Side-chain replacements in a nanobody against a DUF1667 protein

The target was a DUF1667 domain-containing protein from Bacillota.

Target sequence: MKLTCIVCPLGCDIEIEEDDGKILNISGYNCPRGKLFAQTEFFNPQRMVTTIVSLDGADHPYLPVISDGEVPKKKLKHCIELLKTTRVQAPVTMGDIVLENILDTGINIIAAKTATLEK

Starting nanobody sequence: QVQLQESGGGLVQAGGSLRLSCAASGSISSLLIMGWYRQAPGKQRELVAHSTSNGTTKYADSVKGRFTISRDNAKNTVYLQMNSLKPEDTAVYYCNAKSLDGYDDLYQYWGQGTQVTVSS

Here is the predicted structure of the unmutated complex.
């Protein structure tokens, strides 16, 4: 896992060696606050959601979607499972909200591509 | 590749205003989300505001009502108007842009950061 530390002006490139949810080593920091920053990012990880949803009315059956912010990693699997059962009707424009406030995260899922209506 | 060019930071007295700009260039046709994050000394980076390509905006609670994000799609430029500035707004402000290629190729781009300092 690689991070850019922004706790101080140096902008250190931090590398976290990890195995199965444990930190094995943290390197590249130049101050104790850089180490703490890396530990915090590792234990409370956040992720963008990227996946597909079912698409009706277009010449292809799936629409790529992305979250408009990060969700806790622990919710990522549930977000993806919910989106597997989500359907979108063409036409849809890139950036349109597909699902609002996914799993009470305050994060919306938006269309990553425009899809036009076939016919 | 996308390059982000930030401008507009500086020193201002409390109650004052600044306007940040971030112009995107390069392979910009698929930029979905543009906005600003900030990081104060000793704190984690936080979202300040962002705008999606379809015009939806989101703000951190701490800046709501004082900051306004806007986007000029013709210039691929996003602006942050910061009014009623407080010493607590002192931070390095970073422009961020996101795009998705294919199903799961998320790309993020960051500006170099611009310092905003609010004196009391």
């Amino acid at each position: 896992m690689k991070l850019t530390c922004i706790v101080c002006p140096l902008g250190c490139d931090i590398e976290i060696e990890e195995d199965d949810g444990k930190i094995l080593n943290i390197s590249g920091y130049n101050c104790p606050r850089g180490k703490l920053f890396a530990q915090t990012e590792f234990f409370n990880p956040q992720r963008m959601v990227t996946t597909i949803v079912s698409l009706d009315g277009a010449d292809h059956p799936y629409l790529p979607v992305i979250s408009d912010g990060e969700v806790p990693k622990k919710k990522l699997k549930h977000c993806i499972e919910l989106l597997k059962t989500t359907r979108v009707q063409a036409p849809v424009t890139m950036g349109d909200i597909v699902l609002e406030n996914i799993l009470d995260t305050g994060i919306n899922i938006i269309a990553a591509k425009t899809a036009t209506l076939e016919k | 590749q996308v390059q982000l060019q930030e401008s507009g930071g500086g020193l201002v007295q409390a109650g004052g205003s600044l306007r940040l700009s971030c112009a995107a260039s390069g392979s910009i046709s698929s930029l979905l989300i543009m906005g600003w994050y900030r990081q104060a000394p000793g704190k984690q980076r936080e979202l300040v505001a962002h705008s999606t390509s379809n015009g939806t905006t989101k703000y951190a609670d701490s800046v709501k009502g004082r900051f306004t994000i806007s986007r000029d799609n013709a210039k691929n430029t996003v602006y942050l108007q910061m009014n009623s500035l407080k010493p607590e707004d002192t931070a390095v402000y970073y422009c961020n842009a996101k795009s998705l290629d294919g199903y799961d190729d998320l790309y993020q781009y960051w500006g170099q950061g611009t310092q905003v300092t609010v004196s009391s």

All structures and effects on binding described here came from computation, not from experiment.

The first variant, L32F/Y103D (numbered sequentially along the nanobody), was predicted to be damaging. In the starting design, L32 in CDR1 lay against the target's I66, M94 and A112, while Y103 in CDR3 rested on the target's I52 and P64. The variant could not be placed reliably on the target. Phenylalanine may have been too bulky for the first hydrophobic patch, or aspartate too short and polar for the second, but the two effects could not be separated. The starting design remained the current lead.

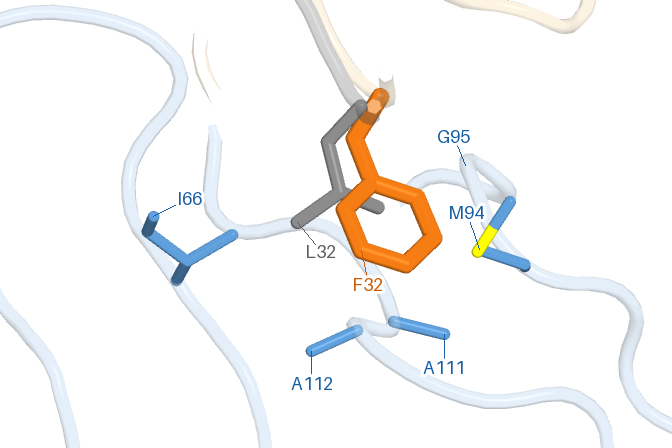
L32F is overlaid on the earlier design's pose, with the old side chain in gray, the new one in orange and target residues I66, M94, G95, A111 and A112 in blue. Here and below, any dashes link polar atoms that lie close in one sampled model; the description keeps to bonds found in a majority of the models.

L32T, tried alone, was expected to reduce affinity. No dependable bound arrangement emerged once the leucine was gone. Threonine is shorter and carries a hydroxyl, so it probably covered the target's I66, M94 and A112 less well while bringing a polar group to a greasy surface. The replacement was dropped.

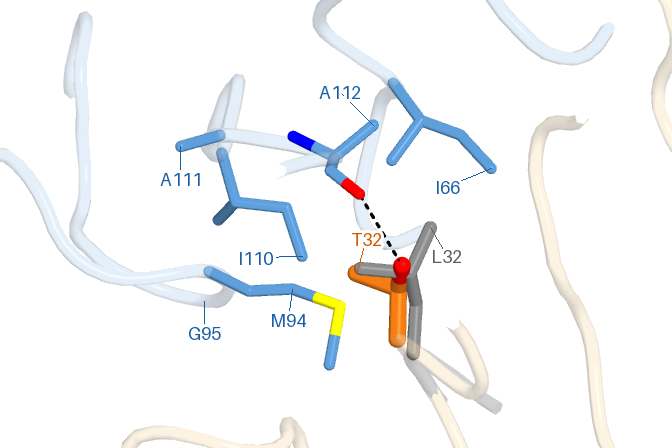
L32T is shown among target residues including I66, M94, I110 and A112.

For S53D in CDR2, the predicted effect was negative. The binder's S53 had made a hydrogen bond to the backbone of the target's M94, and with aspartate the binding mode became uncertain. A serine hydroxyl can donate a hydrogen bond to a backbone carbonyl, whereas a charged aspartate cannot and is costly to strip of water. That was a plausible reason for the loss, and serine stayed.

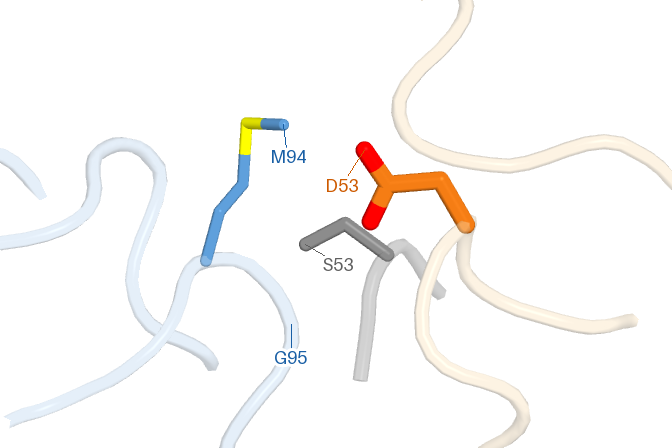
S53D appears beside the target's M94 and G95.

The CDR3 pair Y103W/D104E was predicted to be tolerated, without a gain. Tyrosine had contacted both I52 and P64 of the target, and tryptophan retained only P64. The binder's D104 had just grazed the target's T50, and glutamate found no consistent partner. Another aromatic ring therefore seemed an adequate substitute at position 103, but neither replacement was carried forward.

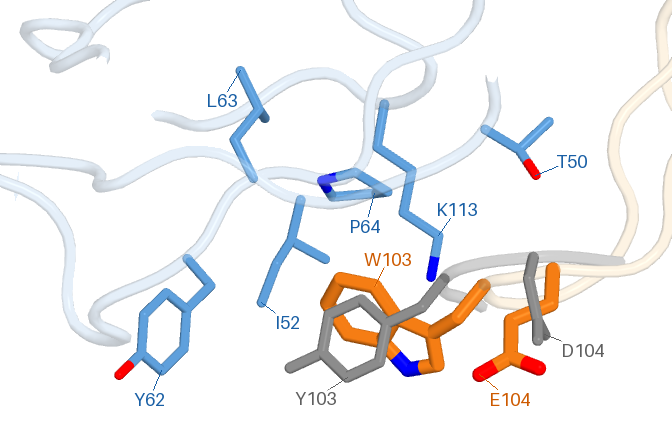
Y103W/D104E is drawn with nearby target residues, including T50, I52, Y62 and P64.

S29D in CDR1 left the expected affinity about where it was. Serine and aspartate alike made only glancing contact with the target's M94. A side chain at the rim of an interface can usually stay in water, which may be why the new charge mattered so little. The current lead was unchanged.

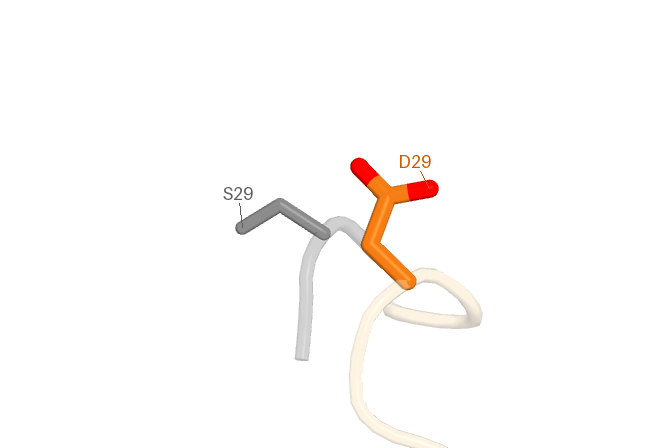
S29D is shown with no target residue close enough to be drawn.

D104N had a neutral predicted effect and was not kept. A faint contact with the target's T50 gave way to an equally faint one with its T51. Because asparagine preserves the shape of aspartate while removing the charge, the result suggested that the interface did not depend on an acid at this position.

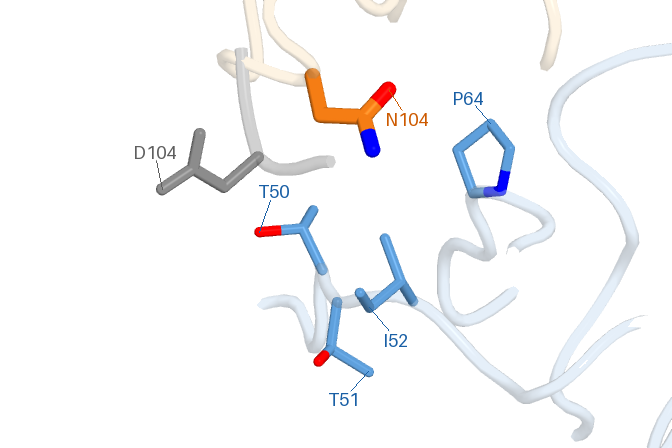
D104N is seen near target residues T50, T51, I52 and P64.

L31V/K58Y, spanning CDR1 and CDR2, was expected to lower affinity. Both original residues had been marginal, with L31 brushing the target's M94 and K58 brushing its G106 and I107, yet the variant had no convincing placement. Such light contacts did not explain the result, and neither replacement could be singled out. Both were discarded.

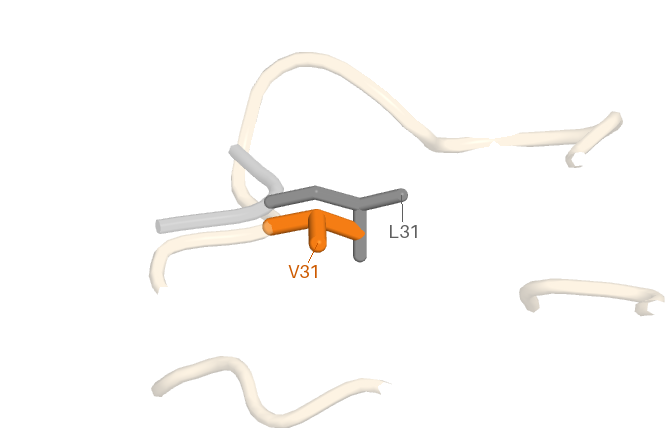
L31V is pictured without target residues, as none lay near enough to draw.

With H50N in CDR2, the prediction was essentially unchanged. Histidine had formed a hydrogen bond to the backbone of the target's D68, and asparagine did the same. An amide can often stand in for the polar groups of a histidine ring, which apparently sufficed here. The current lead kept its histidine.

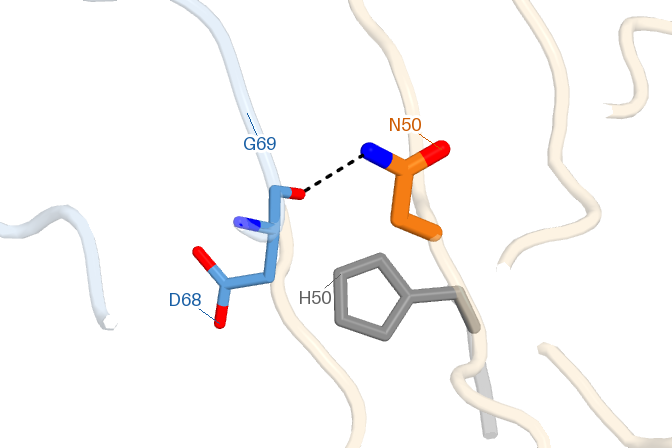
H50N is displayed next to the target's D68 and G69.

The variant L31K/G102S was predicted to harm binding and was set aside. The binder's L31 had only skimmed the target's M94, as G102 in CDR3 had skimmed the target's P64, and the variant gave no trustworthy complex to inspect. The contacts left the cause open. Losing leucine may have altered CDR1, a possibility shared with L31V/K58Y, or CDR3 may have needed a backbone shape that glycine adopts easily.

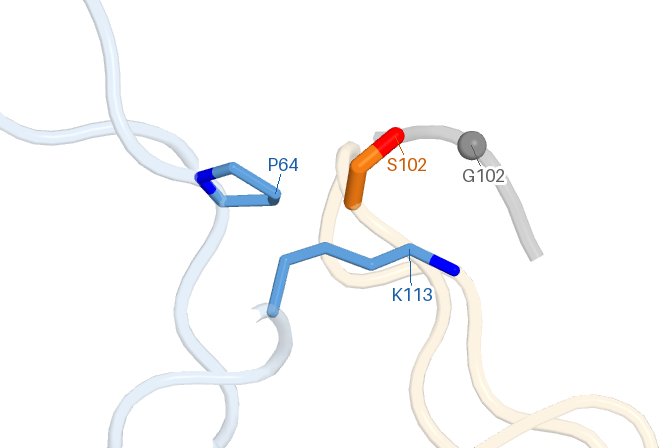
G102S is superimposed on the earlier design's pose, near target residues P64 and K113.

L106Y in CDR3 was predicted to be advantageous. Leucine had reached only M48 of the target, whereas tyrosine kept that contact and extended to the target's T50 and I66. The longer, flatter side chain probably bridged a largely nonpolar surface that leucine had covered only in part. This variant became the current lead.

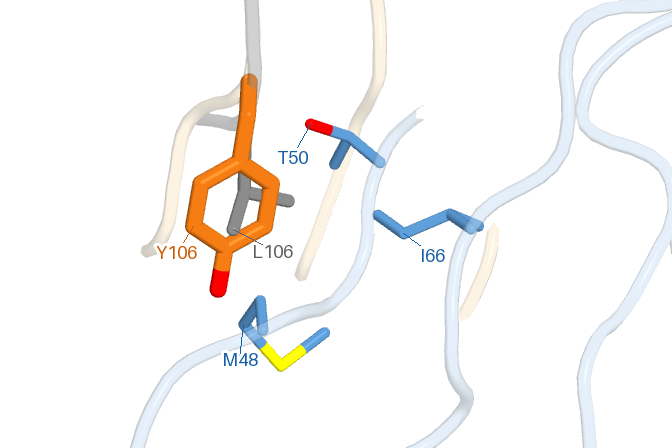
L106Y is shown against the target's M48, T50 and I66.

On that background, I33L/G102F had a negative predicted effect. In the current lead, I33 of CDR1 sat against the target's D68 and I110, and G102 lay at the edge of contact with the target's P64 and K113. The variant's position on the target could not be established. Leucine's different branching may have spoiled the fit, or phenylalanine may have crowded or reshaped CDR3. Like L31K/G102S, this variant removed the glycine alongside another change, so the case against replacing it was only circumstantial. The pair was not adopted.

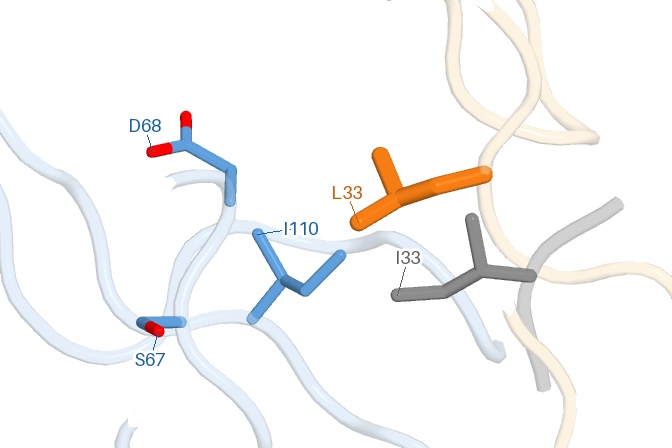
I33L appears with target residues S67, D68 and I110.

N54G in CDR2 was expected to enhance affinity. Asparagine had leaned on the target's G95 and hydrogen-bonded to its D96, while glycine made only slight contact with the target's M94 and G95. The contacts alone would have suggested a loss. One possibility is that glycine relieved strain in the CDR2 turn and let neighboring residues settle more comfortably. N54G joined L106Y in the current lead.

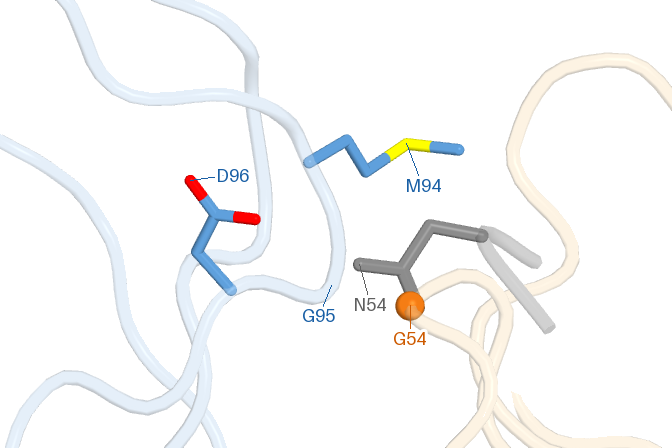
N54G is drawn alongside the target's M94, G95 and D96.

The predicted effect of T56A, also in CDR2, was positive. Threonine had been in loose contact with the target's I97 and N108, and alanine settled directly against I97. Other binder residues gained as well: H50 formed a hydrogen bond to the target's D68, and T52 both pressed against the target's G95 and hydrogen-bonded to its backbone. The smaller side chain seemed to allow a closer fit of the whole loop, so some of the benefit may have arisen away from the replaced residue. T56A was carried forward.

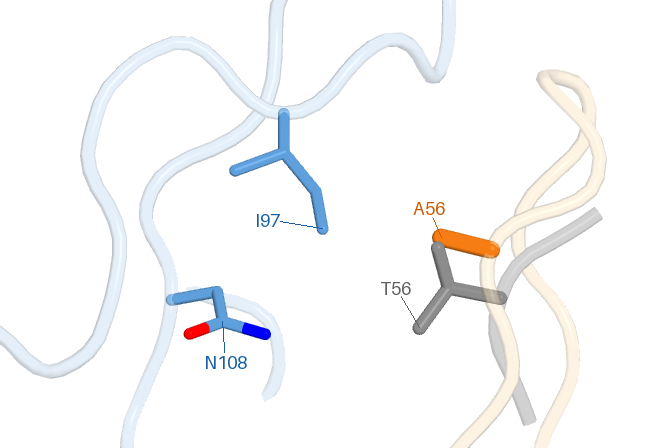
T56A is pictured with target residues I97 and N108.

S53D/K98Q was predicted to be severely damaging. In the current lead, S53 still bonded to the backbone of the target's M94, and K98 in CDR3 lay along the target's M48, presumably through the hydrocarbon part of the lysine. No credible binding mode remained in the variant. S53D had already been unfavorable alone and probably contributed again, but the larger drop could not be assigned to K98Q, because the surrounding design had also changed. Neither replacement was retained.

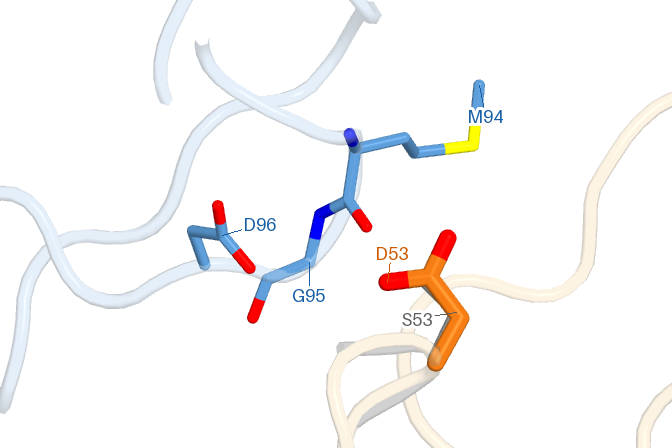
S53D is laid over the earlier design's pose, beside the target's M94, G95 and D96.

The CDR1 pair S30N/L32I was expected to improve affinity. In the current lead, L32 touched the target's M94 and A112 but no longer its I66, and isoleucine engaged all three. Position 30 stayed on the fringe of the target's M94, while the binder's I33 lost its contact with the target's I110. Isoleucine keeps the size and hydrophobicity of leucine in a different shape, which may have suited this patch, although neither replacement was tested alone. Both entered the current lead.

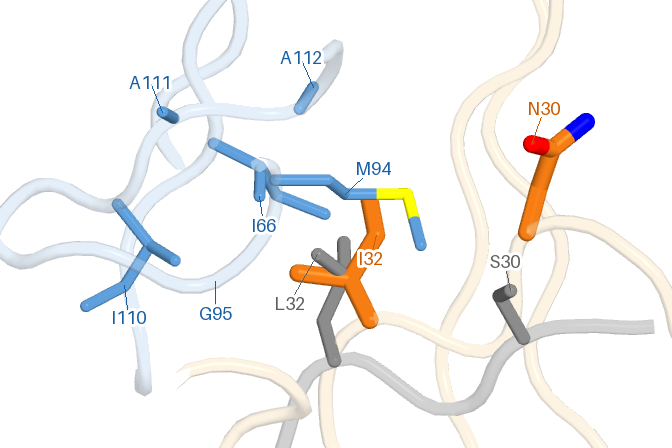
S30N/L32I is shown with target residues including I66, M94, I110 and A112.

D104G was predicted to be tolerated, with no clear change in either direction. Aspartate had no persistent contact in the current lead, and glycine came just within reach of the target's T50, while the neighboring binder residue Y103 lost its contact with the target's I52. Together with the glutamate and asparagine variants, this suggested that the side chain at position 104 contributed little. The replacement was not kept.

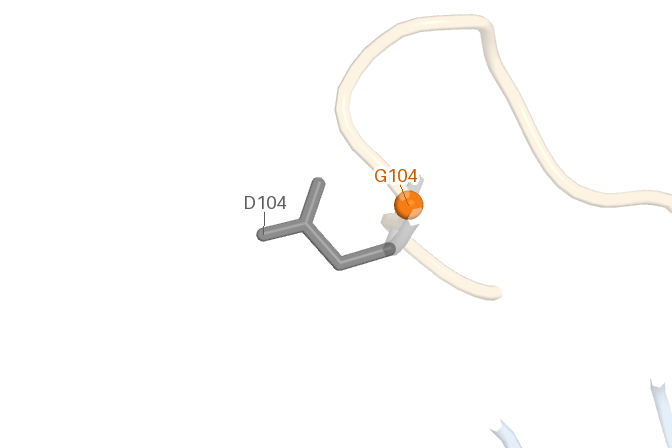
D104G is displayed with no target residue within drawing distance.

The best design overall carried S30N/L32I/N54G/T56A/L106Y. It was predicted to bind far better than the starting nanobody, and its interface was modelled with confidence.

Final nanobody sequence: QVQLQESGGGLVQAGGSLRLSCAASGSISNLIIMGWYRQAPGKQRELVAHSTSGGATKYADSVKGRFTISRDNAKNTVYLQMNSLKPEDTAVYYCNAKSLDGYDDYYQYWGQGTQVTVSS

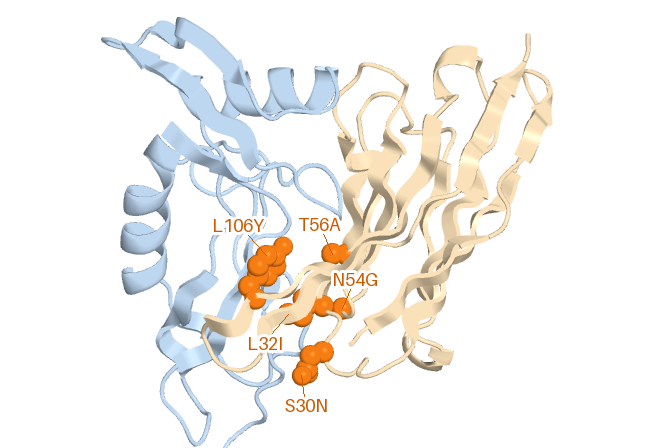
The whole final complex is shown with the target in pale blue, the binder in pale orange and the side chains that differ from the start as orange spheres.

Taken together, the predictions favored a binder that covered the target's nonpolar surface with CDR1 and CDR3. That meant a medium-sized aliphatic side chain at position 32, isoleucine in the best design, against the target's I66, M94 and A112, and tyrosine at 106 across the target's M48 and I66. An aromatic ring suited position 103, where tyrosine met the target's I52 and P64. The binder's L100 lay on the target's T50, I66 and A112, and its K98 on the target's M48, although neither was varied alone.

In CDR2, the predictions favored small side chains and well-placed hydrogen bonds: glycine at 54, alanine at 56 against the target's I97, and T52 and S53 bonded to the target backbone at G95 and M94, respectively. The target's D68 was met by the binder's I33, a hydrogen bond from H50 (where asparagine had been tolerated) and a salt bridge from K58.

The clearest things to avoid were aspartate at binder position 53 and a small polar residue such as threonine at 32. Replacements of L31, I33, K58, K98 and G102, as well as L32F and Y103D, were disfavored only in pairs, so each remained suspect without being individually implicated. The replacements tried at binder positions 29 and 104 made little predicted difference.